# A minibinder for a GNAT-family acetyltransferase

A loop serine, flanked by an arginine and another serine, marked the binding site on this GNAT-family acetyltransferase from Actinomycetes. An 80-residue helical minibinder lay against that loop and the neighbouring strands and helices.

Target sequence: MADAVERASTRLGLHKKKLRSSDIDILRESTLMNLNWPGERFTMQDLLDTAEFARYIVMDARRGDYGVVACTSQGQWVGTARVLYLPQQNPGYGFVAPGIGELGVSVQPEARGVGLGTELICDVVEIARVRGDRGVSLSVETGNPARKLYEKLGFVDAGGSTGAMLLEF

Starting binder: MSLAEELLEMFDSGEYLKSGLGEYGDPDERVLDFILNYMSAIKSEEELEEVISLFKEKYPEQLSDSQIEKIRKSFKELHR

Folding the sequences together gives this model.
């Protein structure tokens, strides 16, 4: 029997590519999906009109933002992970310190439960490590089951009321 | 220095290749991929056309007419 662990993207027939600042539909859809983790509490218009949310849909490669997206052969996105270096004067909910990027990960419902999110998180975390970052942060709301995944991956509570967690290298 | 000149200088330096995303890129579409990756910095059609013009002038064999149309379409979608 094979003892190797096959990547979830391979098992699902997905290919991975760069998430780019021009991928506005992916950025908007994935951000809204994450905001709506407990149910449909926000609309796309709420996302666009609320500064605290809208900063997450702008990816700026000049400040170092990057991501990876897993797509079908027809180009439909199935999962994405990205790291944004939101500035201290206009931070995200997961802000810890300058130079520590904030992770976001989203997986379409039909592809959940088979490790794709973990794979994508590991991809973008390794990129941050190779680049020499101090770590990667994120925000997770109270009650979100994803918190246990982040703890398993080594994220620890960073304090404060926003649910920030940090993975230090 | 214009935005187009700044982006061309960034491309020429190769600094964008140090991101660790090399396995996710297509070397045959390097100019296209770069422009799409930095698209959020381009704020107007005038800036977009200057970017296209400068890259086409310096890298004529790396930016095809079909790729230029993809760039224009992506810009319109970003600003719709």

All structures and outcomes here came from computation, and none from experiment. Each variant was built on, and compared with, the best design up to that point, called the working design.

## 1. S40→N

S40→N ranked worse. In binder helix 3, S40 had hydrogen-bonded through its backbone to target S21, and through its hydroxyl to the backbone of target M59. With asparagine, no reliable binding mode emerged, leaving the cause unclear.

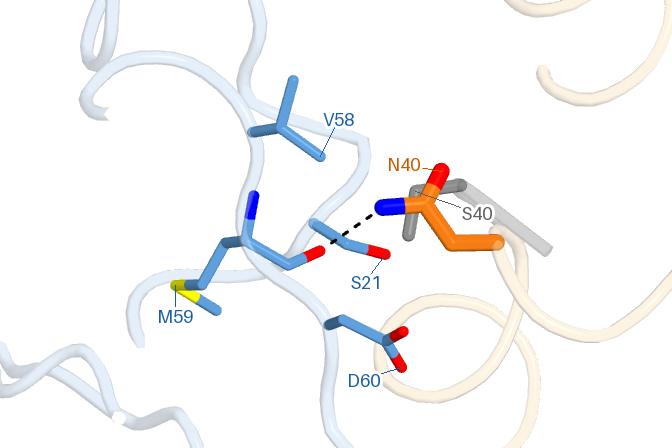
S40→N beside target S21, V58, M59 and D60, with the old side chain gray, the new one orange and target residues blue. Only one of the repeated predictions is pictured each time, with dashes for its possible hydrogen bonds; a bond that most other predictions lack is treated as absent in the text.

## 2. Y38→H

Y38→H weakened predicted binding. Y38, also in helix 3, had rested against target A61 and R62, and the variant could not be placed with confidence. Histidine's smaller, more polar ring may cover that surface less well.

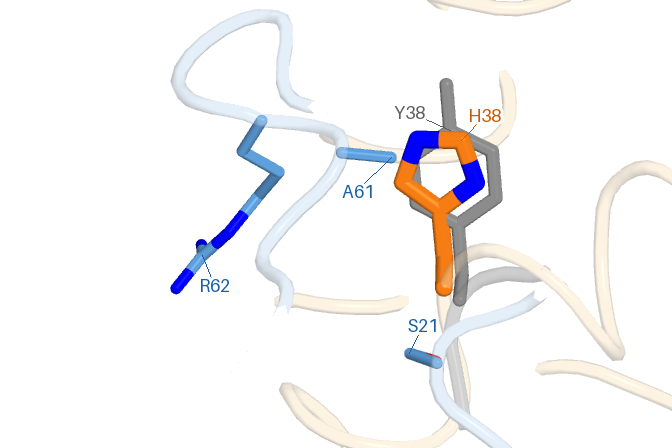
Y38→H with target S21, A61 and R62.

## 3. M10→E

M10→E left the ranking essentially unchanged. The helix 1 methionine had only grazed target R62, and glutamate made no lasting contact despite its complementary charge. The swap was not kept.

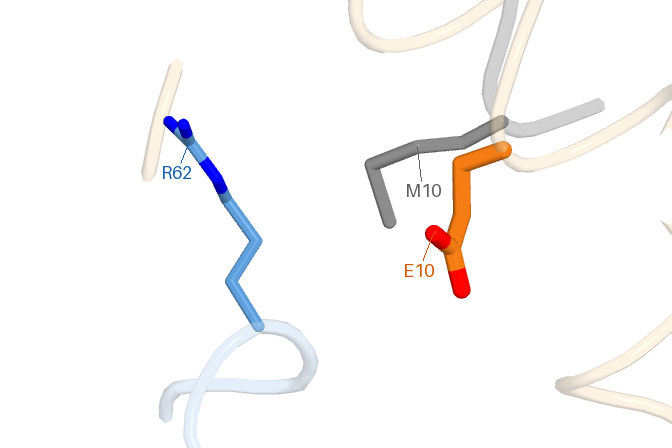
M10→E near target R62.

## 4. D33→E

With D33→E, the design ranked worse. The helix 3 aspartate had formed salt bridges with target K18 and R20. Glutamate preserved the charge but left the pose uncertain, suggesting that side-chain length mattered too.

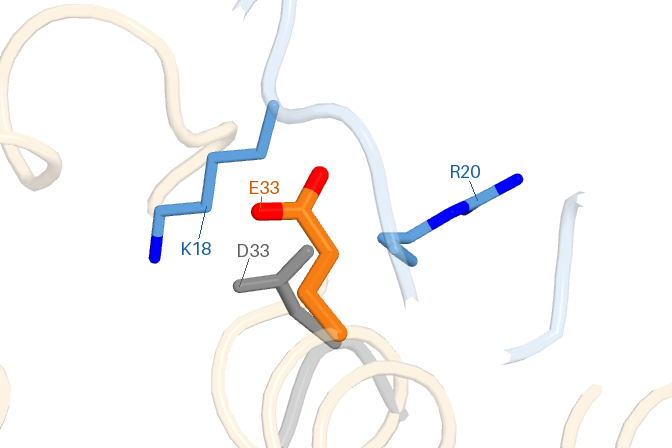
D33→E beside target K18 and R20.

## 5. K18→F/Y38→H/L78→K

K18→F/Y38→H/L78→K gave weaker predicted binding. The binder's own K18, in helix 2, had brushed target R131, Y38 had covered target A61 and R62, and L78 in helix 5 had leaned on target I24. No dependable complex emerged. Y38→H had already hurt alone, so the other swaps could not be judged.

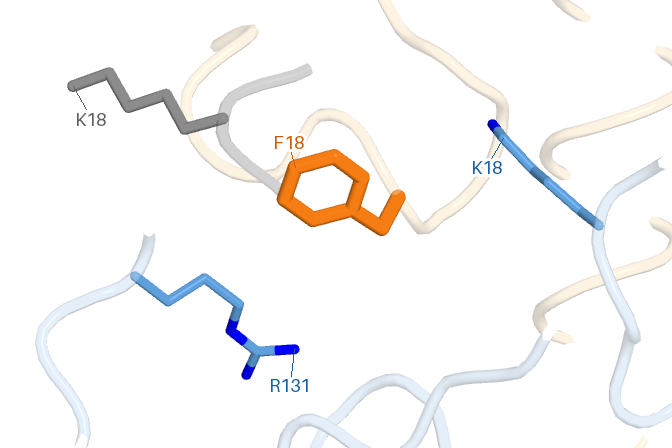
Binder K18→F, overlaid on the earlier pose, with target K18 and R131.

## 6. M10→E/M39→I/L78→Y

M10→E/M39→I/L78→Y ranked far better and became the working design. Like methionine, I39 lay against target S22 and bonded through its backbone to S21. Y78 took over leucine's contact with target I24, while E10 made no persistent contact. Elsewhere, binder Y24 gained a backbone-to-backbone hydrogen bond with target K18, and binder N37 bonded to the backbone of target S21.

Branched isoleucine may have firmed up helix 3's fit, and tyrosine may have covered I24 more fully. Neither was tested alone, though M10→E by itself had been neutral.

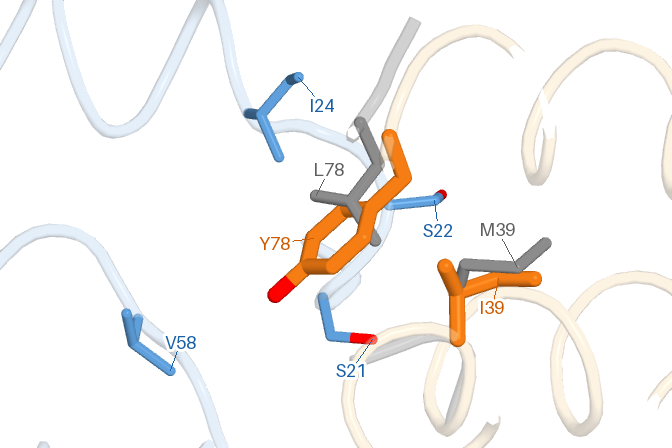
M39→I and L78→Y with target S21, S22, I24 and V58.

## 7. L21→Q/L36→E/N37→Q

Predicted binding was far weaker with L21→Q/L36→E/N37→Q. At binder loop position 21, glutamine kept target Y66 but exchanged K18 for I127. In helix 3, E36 still hydrogen-bonded to target S22 but lost leucine's packing and backbone pairing with it. Q37 lost asparagine's contact with target R20 and its bond to the S21 backbone. The hold on the serine loop appeared looser, but no single swap could be blamed.

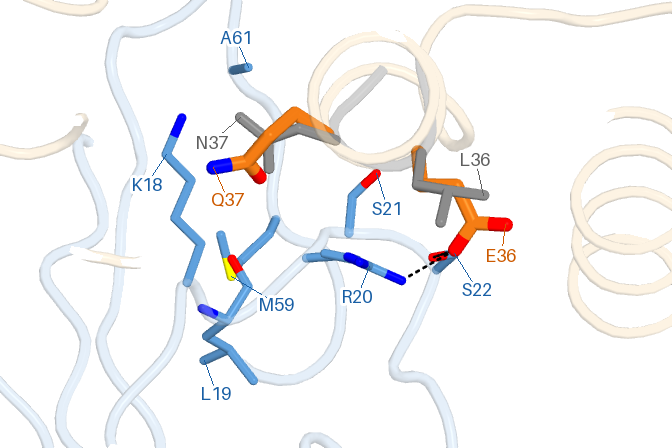
N37→Q and L36→E along target K18 to S22, with M59 and A61.

## 8. D33→Y

D33→Y ranked far worse. In the working design, D33 lay against target R20 and formed a salt bridge with it. Tyrosine removed the charge, added bulk and gave no trustworthy pose. Together with the glutamate result, this pointed to a preference for a short acid.

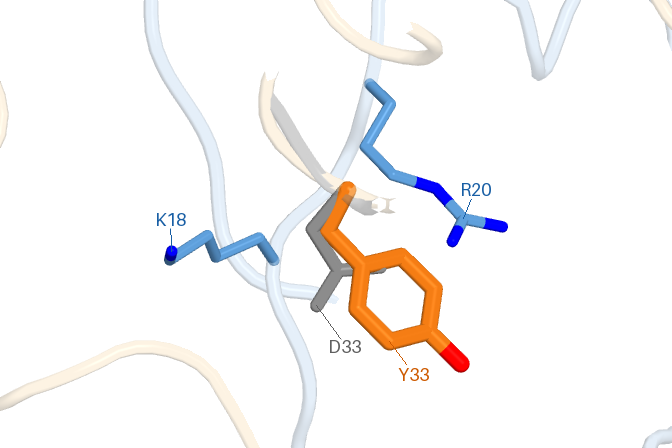
D33→Y, overlaid on the earlier pose, with target K18 and R20.

## 9. S19→T

S19→T strengthened predicted binding and was carried forward. Both residues sat against target R131 from helix 2, and threonine's extra methyl may have fitted the arginine's aliphatic stem more snugly. Binder Y24 still bonded to target K18 through its own backbone, though no longer backbone to backbone.

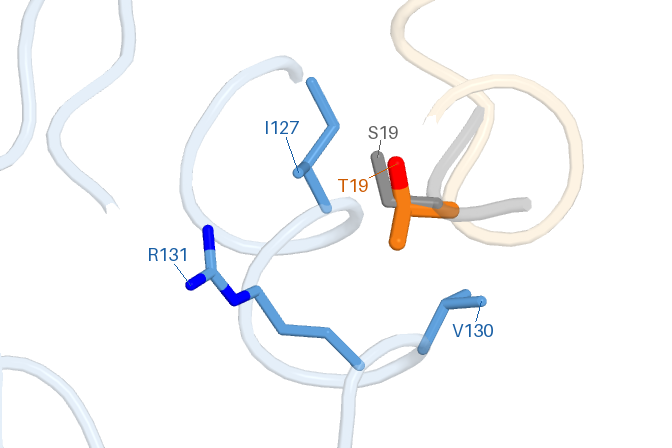
S19→T near target I127, V130 and R131.

## 10. E23→K/Y38→H/E77→K

E23→K/Y38→H/E77→K ranked far worse. Binder E23, in a loop, had no regular partner, and E77 in helix 5 had only skimmed target I24. The variant gave up the tyrosine against target A61 and R62, and its placement was unreliable. Added positive charge may also have suited this basic site poorly, but the effects could not be separated.

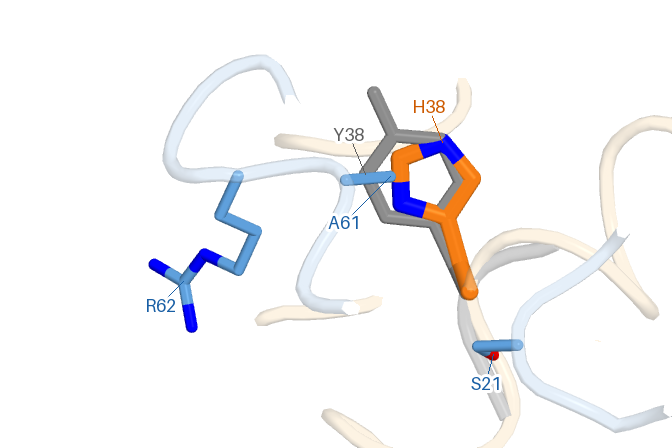
Y38→H, overlaid on the earlier pose, with target S21, A61 and R62.

## 11. K18→Y

K18→Y made predicted binding far weaker. The binder's lysine had only just reached target V130, too slight a contact to explain the drop, and the variant had no convincing pose. Both variants with an aromatic residue here had lost ground, although only this one isolated the swap.

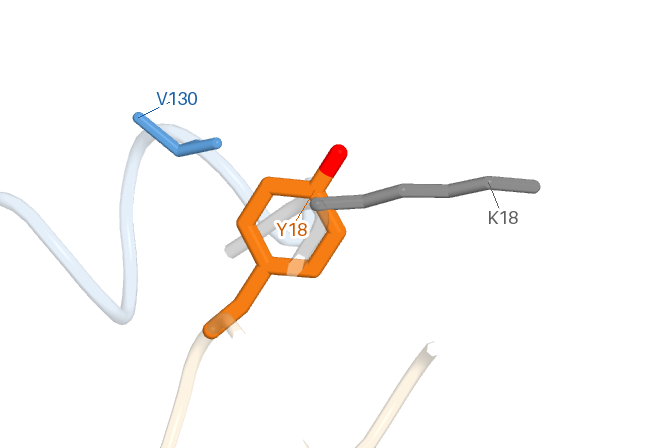
Binder K18→Y, overlaid on the earlier pose, near target V130.

## 12. G25→W

G25→W ranked worse. The loop glycine had lightly touched target K16 and K17, whereas tryptophan lay against target K18. Binder D33 gained a salt bridge to that lysine, but binder L21 lost its packing there and Y24 its hydrogen bond. Binder T19 also left target R131. The large ring seemed to displace neighbouring contacts.

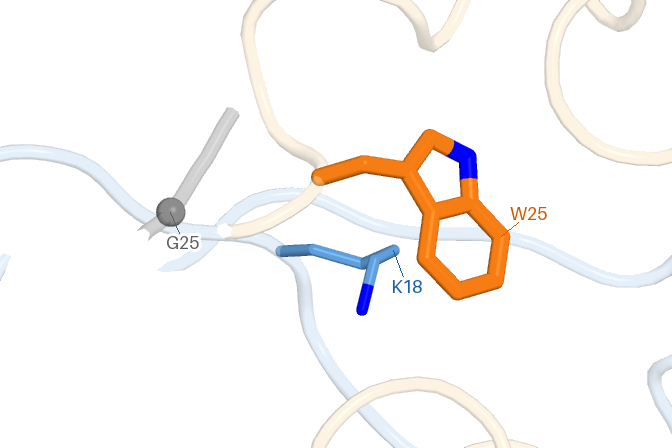
G25→W beside target K18, with the old binder overlaid on the new pose.

## 13. N37→Q

N37→Q on its own ranked far worse. Glutamine kept the contact with target R20 and the main-chain bond to S21, but lost asparagine's side-chain bond to the S21 backbone. Binder Y24's bond to target K18 also disappeared. An extra methylene probably misplaced the amide, which could explain much of variant 7's decline as well.

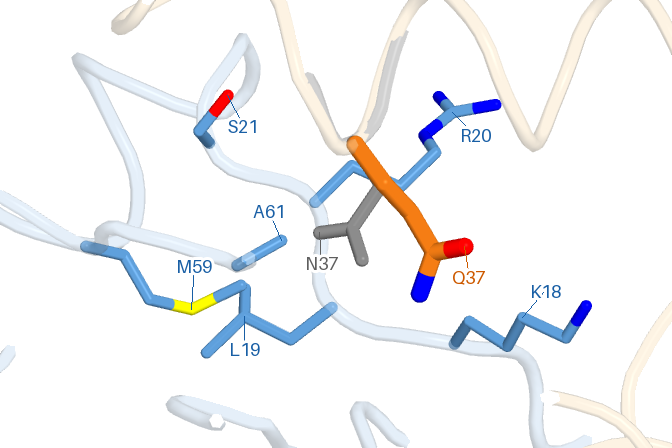
N37→Q with target K18 to S21, M59 and A61.

## 14. L3→K

Predicted binding weakened with L3→K. The helix 1 leucine had made only glancing contact with target R62, and lysine brought a like charge close to it. Binder L36, I39 and S40 all lost their backbone bonds to target S21, suggesting that repulsion at the edge had shifted helix 3.

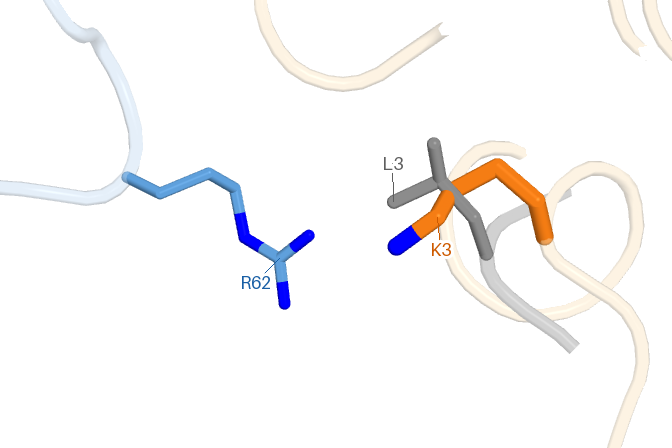
L3→K near target R62.

## 15. Y24→E

Y24→E ranked far worse. From the binder loop, tyrosine had nestled against target K16, K17, K18, V68 and D123, hydrogen-bonding to K18 and D123. Glutamate held no stable contact, and binder T19, L21 and D33 lost packing against target R131, K18 and R20, respectively. Despite the nearby lysines, this spot appeared to need a broad ring, and D123 may have repelled the acid.

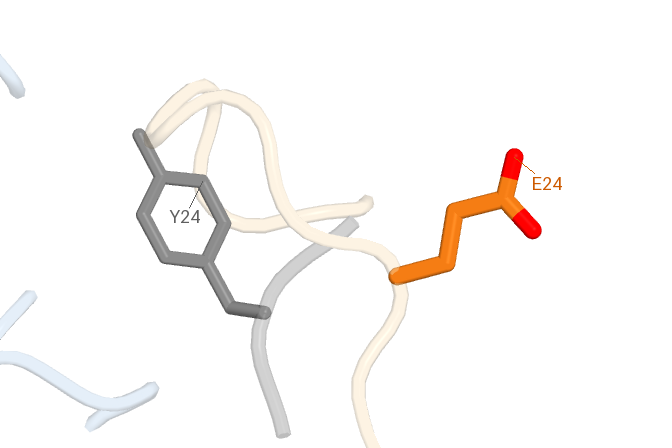
Y24→E, with the old binder overlaid on the new pose and no target residue close enough to draw.

## 16. S40→N

This time S40→N ranked better, and it joined the working design. Asparagine gave up serine's bonds to target S21 and M59, touching S21, V58, M59 and D60 only lightly. Binder G25 gained a backbone pairing with target K16, but the local contacts did not explain the improvement. The same swap had hurt the starting design, so its effect apparently depended on the changes adopted since.

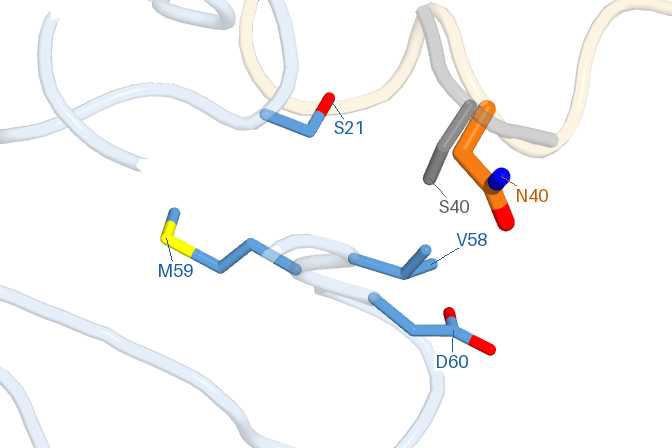
S40→N beside target S21, V58, M59 and D60.

## 17. L21→A

L21→A gave weaker predicted binding. Leucine had spanned target K18, Y66 and I127, while alanine reached only K18, and binder Y24 lost its backbone bond to that lysine. The methyl group was probably too small to fill this hydrophobic patch.

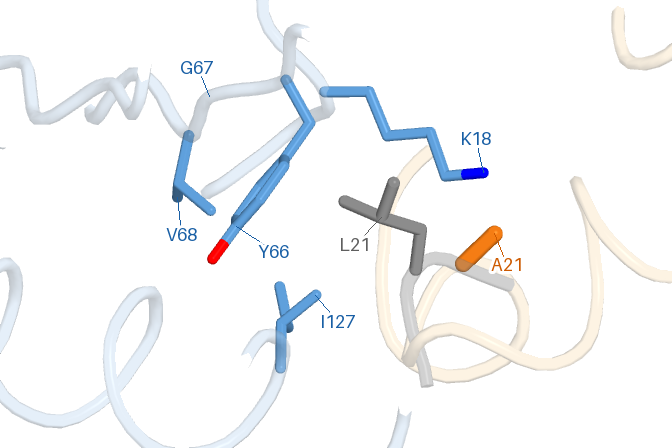
L21→A with target K18, Y66, G67, V68 and I127.

## What the target wants from a binder

The best design was variant 16, carrying M10→E/S19→T/M39→I/S40→N/L78→Y. It ranked far better than the start, with a confidently predicted interface.

Final binder: MSLAEELLEEFDSGEYLKTGLGEYGDPDERVLDFILNYINAIKSEEELEEVISLFKEKYPEQLSDSQIEKIRKSFKEYHR

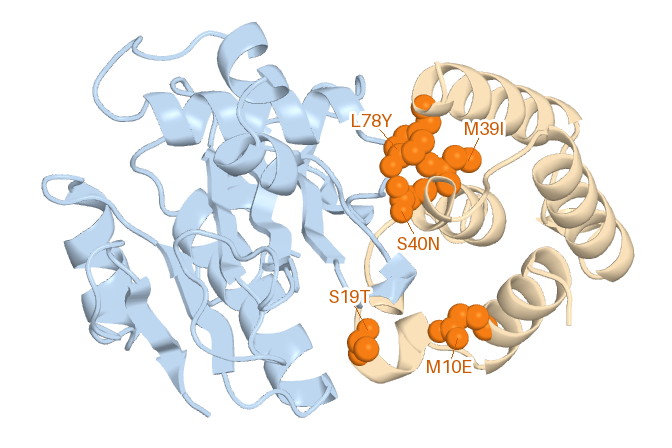
The final complex, with the target pale blue, the binder pale orange and side chains that differ from the start as orange spheres.

The predictions favor a close fit of binder helix 3 to the target's R20–S22 loop, with backbone bonds from L36, N37 and I39 to S21. Side-chain length appears to matter: aspartate at 33 for target R20, and asparagine at 37 for the S21 backbone. Tyrosine at 38 covers target A61 and R62.

In the binder loop, they favor tyrosine at 24 against target K16, K17, V68 and D123, a leucine-sized hydrophobe at 21 against Y66 and I127, and glycine at 25. Threonine at binder position 19 suits target R131. I39 and Y78 were favored only within a group of swaps, and N40 only in the improved background.

The predictions argue against lengthening binder residues 33 or 37, replacing Y24 with an acid or Y38 with histidine, shrinking L21, putting large aromatics at binder positions 18 or 25, and placing positive charge beside target R62.